The target is carbonic anhydrase.

Target sequence: MAEGKFATSVTCMDGRIQLPLAKWIKENYSVDYVDAITEPGVDKKVADNSDLESIKTKVGISINAHKSELIVVSGHYDCAGNPVSDEEHKSQIKKGVEVISSWNTGAKVIGVWVDDTWNVNVL

Starting nanobody, numbered sequentially along the chain: EVQLVESGGGLVQPGGSLTLSCAASGFTFSDYLMAWYRQAPGKKRELVAYINSKGNSLYMKSVKGRFTISRDNAKNSVYLQMNSLRAEDTAVYYCAAEDPNTNTEYWGQGTLVTVSS

Predicted complex (target, then binder):
């Protein structure tokens, strides 16, 4: 049985953001671990609200088995899987928050932008 | 009509305590996720704490152990007990409710907390 407090990260697979994002979540919220659920260009994918069964299943495991109480949805600068402007990314992240919130997991959903210096910005 | 009305803000010295209250109406309170946010001058609004319909809660790391969120479904109220207050806790504090059906967030008008000598 997993112990400690978990958060859920729905994030791009890009390796450059993994440590900055997980560190930010642990430093800003009272959690011990971060479950990472990755998809290339995930901000576009969740914003489009299509083909999300795998992501939803993994979020469900994080919520139900690990008792996560926070879901962080992110997009990032220089994303090969979603090569759009920073402002389009931020719009997609906000839409993704709405989509994931509609799953009624009981966890709080927030959106973040990882910028060109790998700093995390809450949207 | 959904309404959230915060109270309990004020001026307090460092190390002091305050209890913020949020009275809710216009929705089935027990079903909603309730949260406290704060916004300091020149800063973005940030999630301080939340409490879901089952009573599970999450805190910002900087307030964990000092702040306690609670809810009283019989009184349609959510509370933030703030202890060991610090200057960096100075902000306008907002009560928020998330509608489980539409995912719309509803916001109160805010209550100012000032922590100063």
């Amino acid at each position: 049985m997993a112990e400690g407090k978990f958060a859920t990260s729905v994030t791009c697979m890009d390796g450059r953001i993994q440590l900055p994002l997980a560190k930010w979540i642990k430093e800003n919220y009272s959690v011990d671990y971060v479950d990472a659920i990755t998809e290339p260009g995930v901000d576009k994918k969740v914003a489009d609200n299509s083909d999300l069964e795998s992501i939803k299943t993994k979020v469900g495991i994080s919520i139900n088995a690990h008792k996560s109480e926070l879901i962080v949805v992110s997009g990032h600068y220089d994303c090969a899987g979603n090569p759009v402007s920073d402002e389009e990314h931020k719009s997609q992240i906000k839409k993704g928050v709405e989509v994931i919130s509609s799953w009624n997991t009981g966890a709080k959903v927030i959106g973040v932008w990882v910028d060109d210096t790998w700093n995390v910005n809450v949207l | 009509e959904v309404q959230l009305v915060e109270s309990g803000g004020g001026l307090v010295q460092p190390g002091g305590s305050l209890t913020l209250s949020c009275a809710a109406s216009g929705f089935t309170f027990s079903d909603y996720l309730m949260a406290w946010y704060r916004q300091a001058p020149g800063k973005k609004r940030e999630l301080v704490a939340y409490i879901n319909s089952k009573g599970n809660s999450l805190y910002m790391k900087s307030v964990k152990g000092r702040f306690t969120i609670s809810r009283d479904n019989a009184k349609n109220s959510v509370y933030l007990q703030m202890n060991s207050l610090r200057a960096e806790d100075t902000a306008v504090y907002y009560c928020a409710a998330e509608d489980p059906n539409t995912n719309t967030e509803y916001w109160g008008q805010g209550t100012l907390v000032t922590v100063s000598s």

All structures here, and all gains, losses and ties in binding, are computed rather than measured.

## Round 1: Asn56Tyr

Asn56Tyr is predicted to leave the nanobody less able to bind. In the parent sequence, our best design so far, this CDR2 asparagine only grazes target Glu69. With tyrosine, no reliable docked arrangement emerges. Perhaps a large ring is a poor neighbour for that carboxylate, but the contacts cannot tell us.

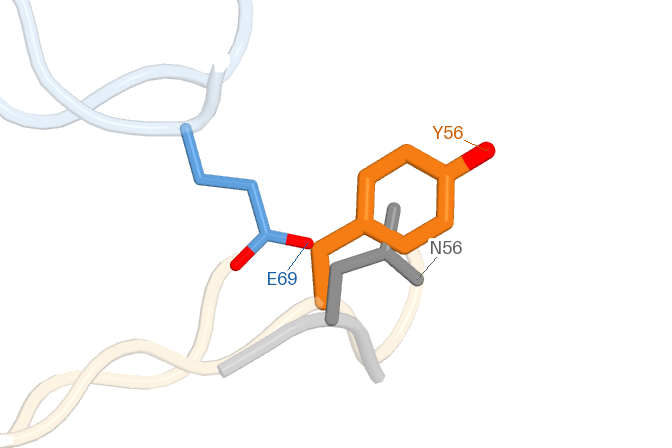
Asn56Tyr beside target Glu69, with the old side chain in gray, the new one in orange and the target in blue. Throughout, dashed lines are the polar contacts of just the one model drawn; the description keeps to bonds found in a majority of the models.

## Round 2: Glu105Trp

With Glu105Trp, modelled binding deteriorates relative to the parent sequence. Glu105 in CDR3 forms a salt bridge with target Lys108, whereas the variant cannot be placed with any certainty. Either the lost charge or the bulk of the indole could be responsible.

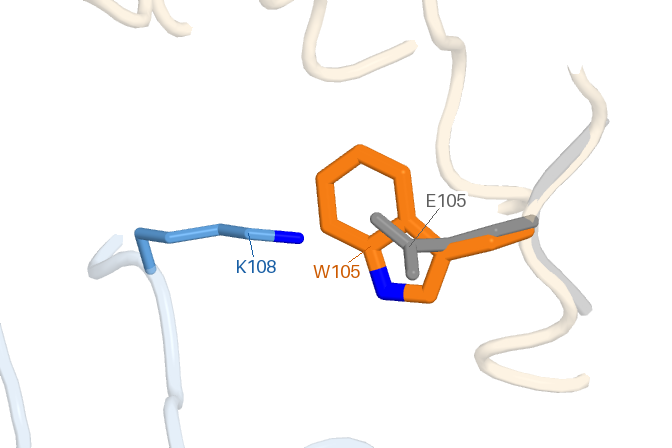
Glu105Trp near target Lys108, with the variant laid onto the parent's pose.

## Round 3: Tyr50Lys/Asn52Gln/Tyr59Trp

In this nanobody, Tyr50Lys/Asn52Gln/Tyr59Trp reduces predicted binding. All three sit in CDR2. Tyr50 lies against target Glu69 and Lys108 and hydrogen-bonds to the Glu69 backbone, Asn52 bonds to the backbone of target Gly106, and Tyr59 pairs its main chain with that of target Ser30. The variant has no dependable pose, and we cannot single out a swap to blame.

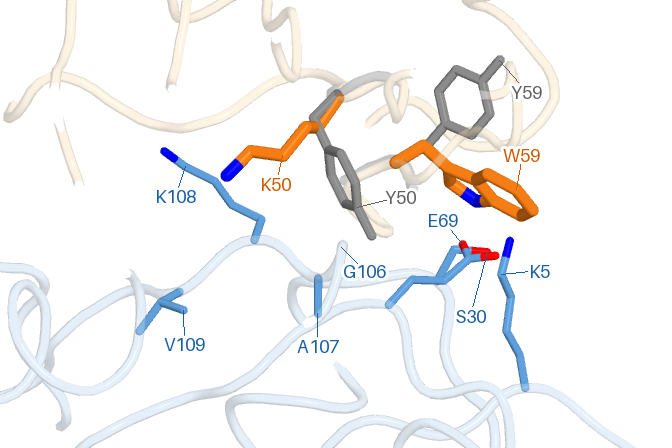
Tyr50Lys and Tyr59Trp overlaid on the parent's pose, near target Ser30, Glu69, Gly106 and Lys108.

## Round 4: Asn56Arg

The Asn56Arg variant is expected to bind about as well as the parent sequence. Arginine reaches farther than asparagine, lying against target Glu69, forming a salt bridge with it and hydrogen-bonding to the backbone of target Lys67. The cost of desolvating and ordering a long side chain may cancel those gains. Asn56 stays.

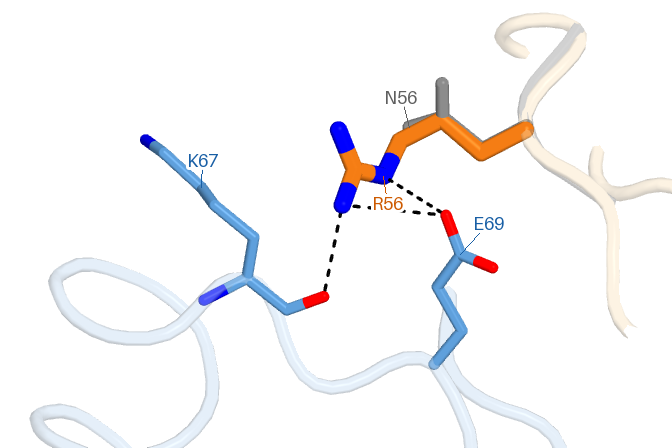
Asn56Arg with target Lys67 and Glu69.

## Round 5: Leu58Asn

For Leu58Asn, computed binding falls below that of the parent sequence. Leu58 in CDR2 rests on target Tyr29 and Leu70, a small hydrophobic patch. With asparagine the docking becomes uncertain, plausibly because a polar amide is poorly suited to covering that surface.

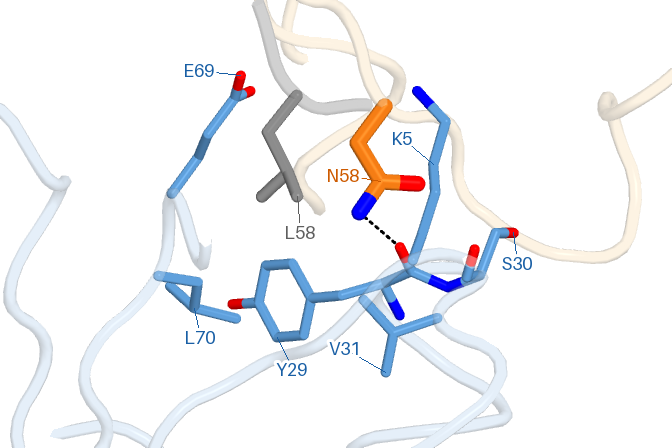
Leu58Asn among target Tyr29, Val31, Glu69 and Leu70.

## Round 6: Asn56Lys

Asn56Lys does not appreciably alter predicted binding. Lysine turns a glancing contact with target Glu69 into real packing, though without a salt bridge. As with arginine, a positive charge seems tolerated but unrewarded, and the starting design remains the parent sequence.

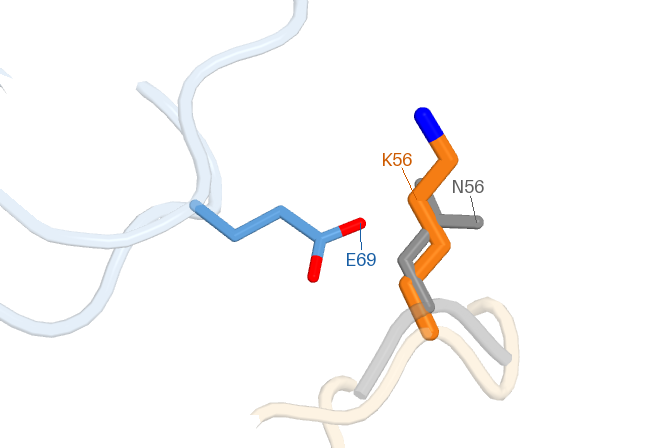
Asn56Lys next to target Glu69.

## Round 7: Ser57Thr

Ser57Thr is predicted to make the nanobody better able to bind. Serine and threonine make the same backbone hydrogen bond from CDR2 to target Lys5; what changes is that the binder's neighbouring Asn56 now settles against target Glu69. A beta-branched residue may steady this stretch of chain. Thr57 is carried forward.

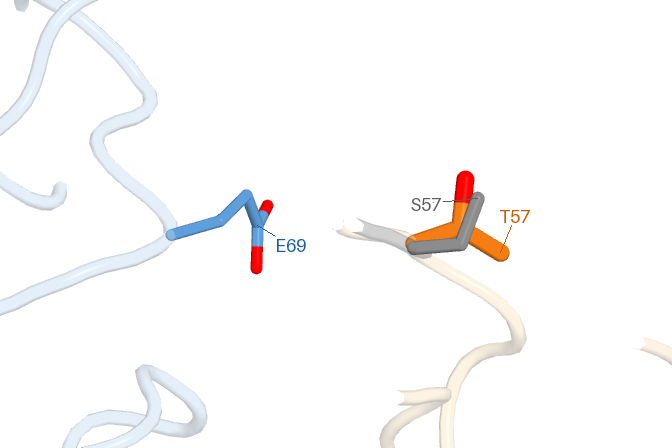
Ser57Thr, shown with target Glu69.

## Round 8: Leu33Thr/Tyr50Phe/Asn52Glu

With Leu33Thr/Tyr50Phe/Asn52Glu, modelled binding deteriorates sharply. In the current parent, Leu33 of CDR1 skims target Gly106 and Ala107. The binder's Tyr50 leans on target Ala107 and Lys108 and, like Asn52, hydrogen-bonds to the Gly106 backbone. The variant finds no convincing placement. Phenylalanine and glutamate both lack the side-chain donors they replace, which may matter, although the swaps are not tested separately.

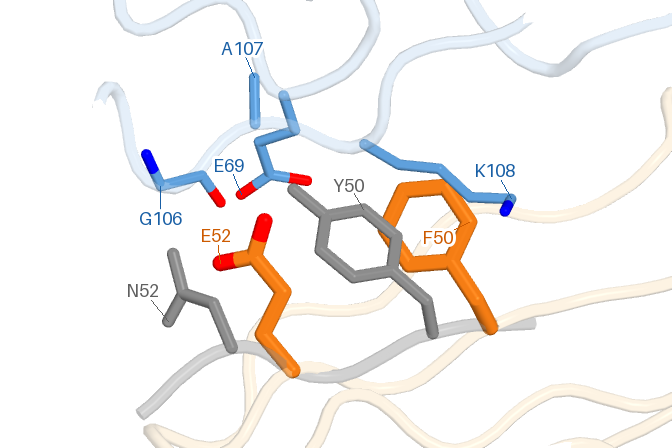
Tyr50Phe and Asn52Glu with target Glu69, Gly106, Ala107 and Lys108.

## Round 9: Asn56Ile

Asn56Ile lowers the expected affinity. The binder's Asn56 now both touches target Glu69 and hydrogen-bonds to it, and with isoleucine the complex is no longer well defined. Taken with tyrosine, arginine and lysine, this suggests that the position accepts flexible polar side chains more readily than bulky, largely hydrophobic ones.

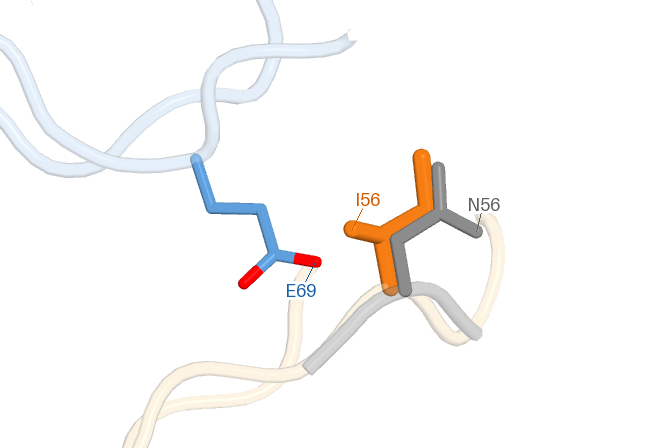
Asn56Ile beside target Glu69.

## Round 10: Tyr50Pro/Asn56Arg/Pro100Gln

The Tyr50Pro/Asn56Arg/Pro100Gln variant is computed to bind better, and it becomes the parent sequence. Pro50 keeps tyrosine's packing against target Lys108 but gives up the Gly106 bond and the Ala107 contact. Arg56 trades a hydrogen bond to target Glu69 for a salt bridge. In CDR3, where Pro100 only brushed target Asn104, Gln100 hydrogen-bonds to the backbone of target Ala107.

Elsewhere, the binder's Leu33 and Leu47 close in on target Lys108 and the Leu47 backbone bonds to target Tyr29, while binder Asn103 comes off target Ser101. A smaller residue at 50 may let the surfaces fit differently, but the credit belongs to the set.

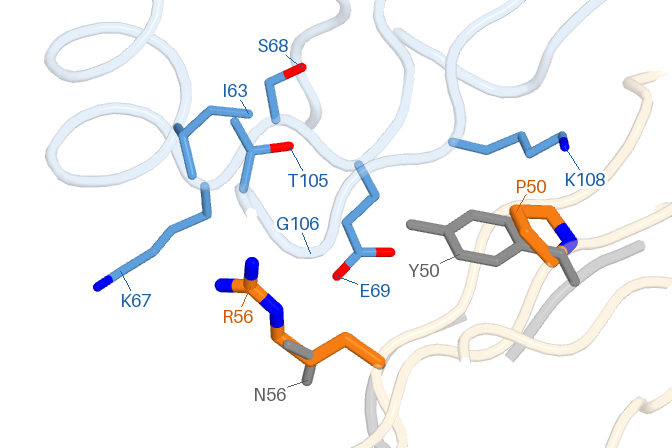
Tyr50Pro and Asn56Arg with target residues including Lys67, Glu69, Gly106 and Lys108.

## Round 11: Asn101Gln

With Asn101Gln, predicted binding is essentially unchanged. Asn101 in CDR3 hydrogen-bonds to target Asn104, which the longer glutamine hardly contacts. Packing also lapses between binder Leu58 and target Tyr29, and between binder Asn103 and target Ser102. These interactions appear dispensable, but the swap is not kept.

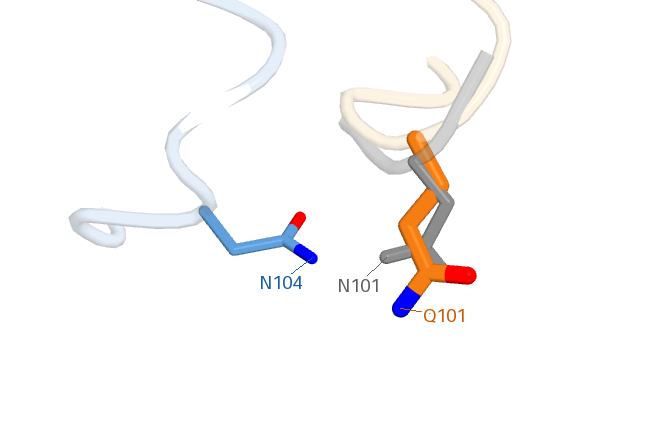
Asn101Gln near target Asn104.

## Round 12: Leu33Trp/Glu98His/Gln100Asn

Leu33Trp/Glu98His/Gln100Asn greatly reduces modelled binding. In the parent, Leu33 rests on target Lys108, binder Glu98 pairs with that lysine's charge and hydrogen-bonds to target Ser101, and Gln100 reaches the backbone of target Ala107. No trustworthy pose survives. Crowding by tryptophan, loss of the carboxylate and a shorter amide are all possible causes.

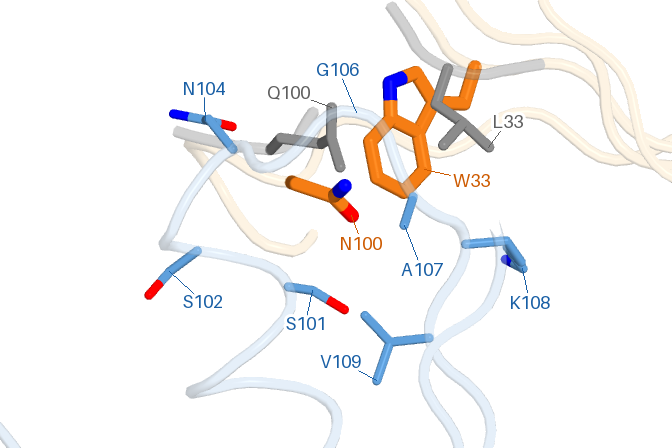
Gln100Asn and Leu33Trp with target Ser101, Asn104, Ala107 and Lys108.

## Round 13: Thr57Tyr/Leu58Val/Tyr59Leu

Thr57Tyr/Leu58Val/Tyr59Leu is expected to leave the nanobody about as able to bind as before. Tyr57 makes backbone hydrogen bonds to target Lys5 and Glu69, which Thr57 by now only grazes. Val58 falls short of leucine's packing on target Tyr29, Glu69 and Leu70, while Leu59 preserves the main-chain bond to target Ser30.

The bond to target Gly106 passes from binder Asn52 to Gln100, and binder Leu47 and Met60 lose their packing on target Lys108 and Tyr29, respectively. Gains and losses may simply balance, and the parent sequence stands.

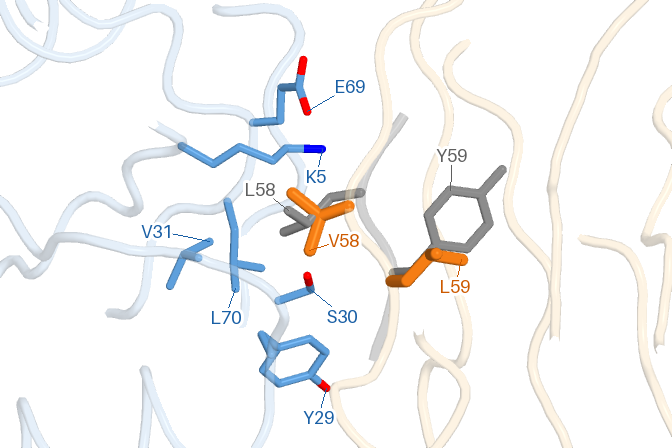
Leu58Val and Tyr59Leu with target Tyr29, Ser30, Glu69 and Leu70.

## Round 14: Asn101Pro

With Asn101Pro, computed binding improves greatly over the parent sequence. Proline packs against target Asn104 where asparagine made a hydrogen bond. Meanwhile binder Leu58 leaves target Tyr29, Asn103 leaves target Ser102, and Glu105 loses its salt bridge to target Lys108. The contacts alone do not explain so large a gain; proline may hold CDR3 in a shape that suits the site. Pro101 is carried forward.

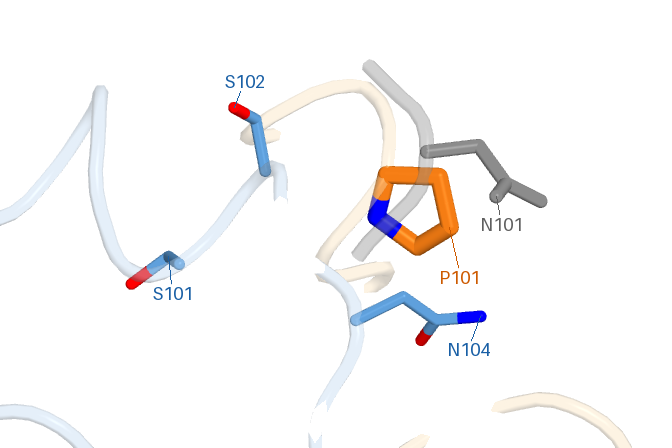
Asn101Pro with target Ser101, Ser102 and Asn104.

## Round 15: Pro101Ala

Pro101Ala cuts predicted binding severely. Alanine loses the packing on target Asn104 and makes no lasting contact of its own. Binder Thr57, Leu58 and Glu105 regain their interactions with target Lys5, Tyr29 and Lys108, respectively, without making up the loss. Since asparagine, glutamine and alanine all trail proline, its ring probably matters, through packing, rigidity or both.

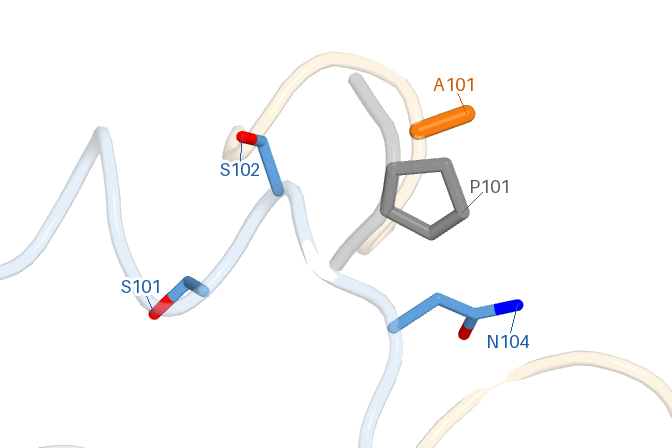
Pro101Ala beside target Ser101, Ser102 and Asn104.

## Round 16: Asn103Gly

The Asn103Gly variant is modelled as less able to bind. Asn103 in CDR3 lies against the target's Glu98 and hydrogen-bonds to its backbone, whereas glycine scarcely reaches that helix. The binder's own Glu98 gains a bond to target Ser101, and its Glu105 a salt bridge to target Lys108, but the missing amide or a looser loop apparently outweighs them.

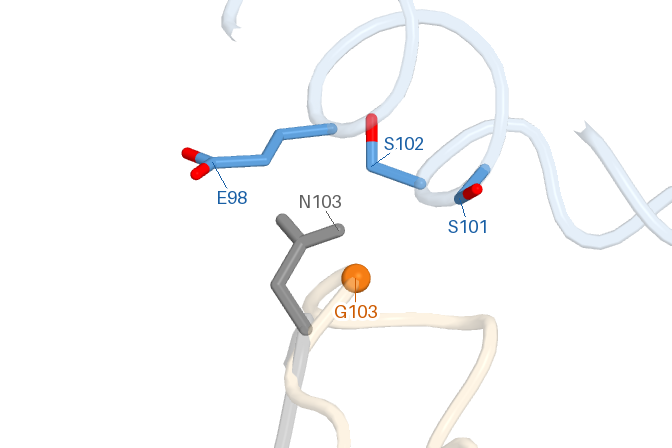
Asn103Gly with target Glu98, Ser101 and Ser102.

## Round 17: Arg56Asn

For the reversion Arg56Asn, expected binding holds roughly steady. Asparagine still lies against target Glu69, with a hydrogen bond in place of the salt bridge. Binder Asn52 also bonds to Glu69, and the Thr57 backbone to target Lys5. Together with round 4, this argues that arginine was not the main source of the gain in round 10. Arg56 remains in the parent sequence.

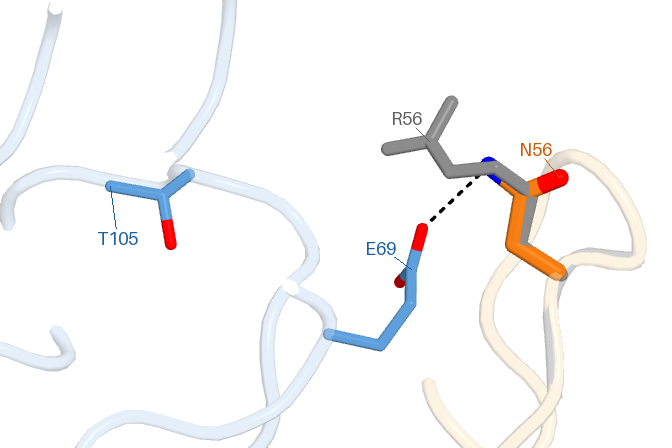
Arg56Asn with target Glu69 and Thr105.

## Round 18: Tyr59Pro

Tyr59Pro strongly reduces computed binding. Proline's backbone still bonds to target Ser30, but the main-chain-to-main-chain pairing is gone, as is the bond from binder Asn52 to target Gly106. New contacts from binder Thr57 to target Lys5, and from Leu58 to target Tyr29 and Ser30, do not compensate. Proline's lack of an amide hydrogen is a likely cause, since leucine kept the pairing in the neutral round 13.

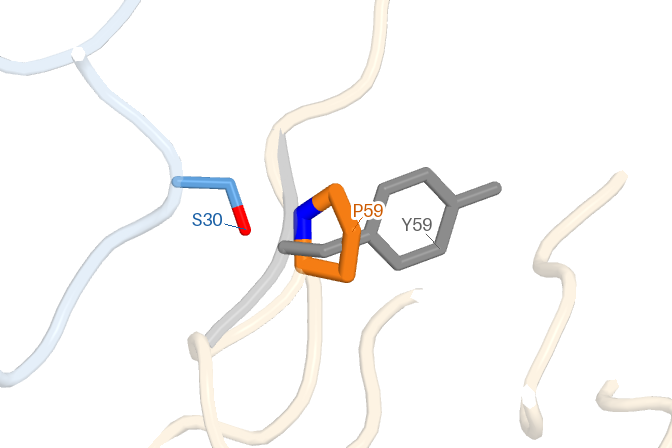
Tyr59Pro next to target Ser30.

## Round 19: Leu33Thr/Leu58Ile/Tyr59Met

Leu33Thr/Leu58Ile/Tyr59Met is predicted to leave the nanobody far less able to bind. Thr33 gives up leucine's contact with target Lys108 and only skims target Gly106. Ile58 keeps target Leu70 and adds Val31, while Met59 retains the main-chain pairing with target Ser30 and adds further backbone bonding to it. Binder Thr57 regains its bond to target Lys5. The clearest loss is at position 33, though no variant isolates it.

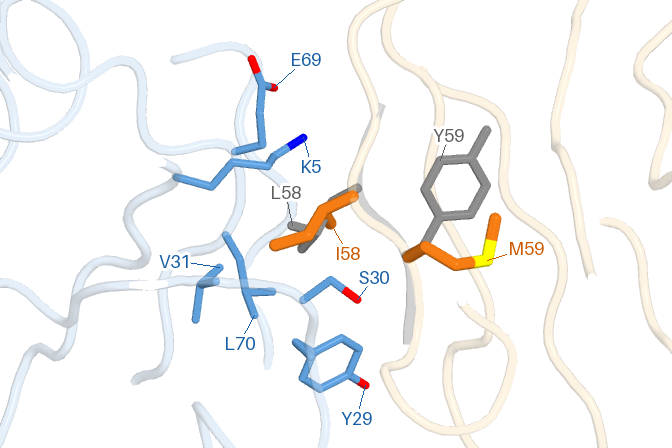
Leu58Ile and Tyr59Met with target Tyr29, Ser30, Val31 and Leu70.

## The final design and what the target wants

The best design comes from round 14. It carries Tyr50Pro/Asn56Arg/Ser57Thr/Pro100Gln/Asn101Pro and is predicted to bind far better than the start, through a well-defined interface.

Final sequence: EVQLVESGGGLVQPGGSLTLSCAASGFTFSDYLMAWYRQAPGKKRELVAPINSKGRTLYMKSVKGRFTISRDNAKNSVYLQMNSLRAEDTAVYYCAAEDQPTNTEYWGQGTLVTVSS

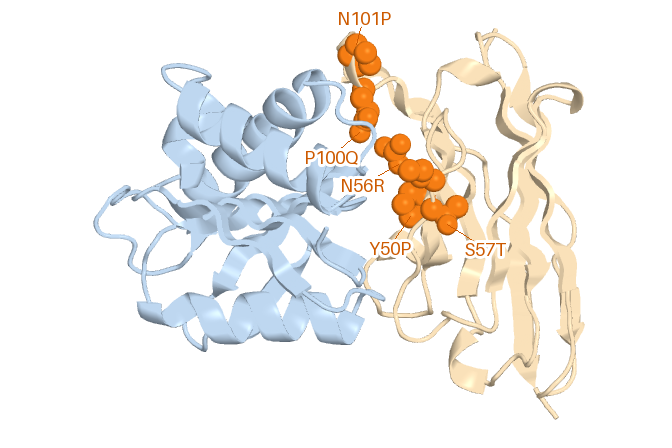
The whole final complex, with the target in pale blue, the binder in pale orange and side chains that differ from the start as orange spheres.

The predictions favor a binder that surrounds target Lys108. Leu33, Leu47 and Pro50 supply nonpolar packing, Tyr37 a hydrogen bond and binder Glu98 the countercharge. Nearby, the amides of Asn52 and Gln100 engage the target backbone at Gly106 and Ala107. In CDR3, the clearest preference is for proline at 101, against target Asn104, with Asn103 reaching the adjacent helix.

Along CDR2, they favor threonine over serine at 57, a hydrophobic residue at 58 near target Leu70, and a residue at 59 whose backbone can pair with target Ser30. Framework Lys61 and Lys64 extend that edge over target residues 27 to 30. At binder position 56, asparagine, arginine and lysine do about equally well beside target Glu69.

The swaps to avoid, on these predictions, are tyrosine or isoleucine at 56, asparagine at 58, proline at 59, glycine at 103, tryptophan at 105 and loss of Pro101. Replacing Leu33, Asn52 or Glu98 in the binder also looks risky, though that evidence comes only from combined swaps. An extra salt bridge is not enough here: the predictions seem to favor intact backbone pairing and a well-shaped CDR3 over added charge contacts.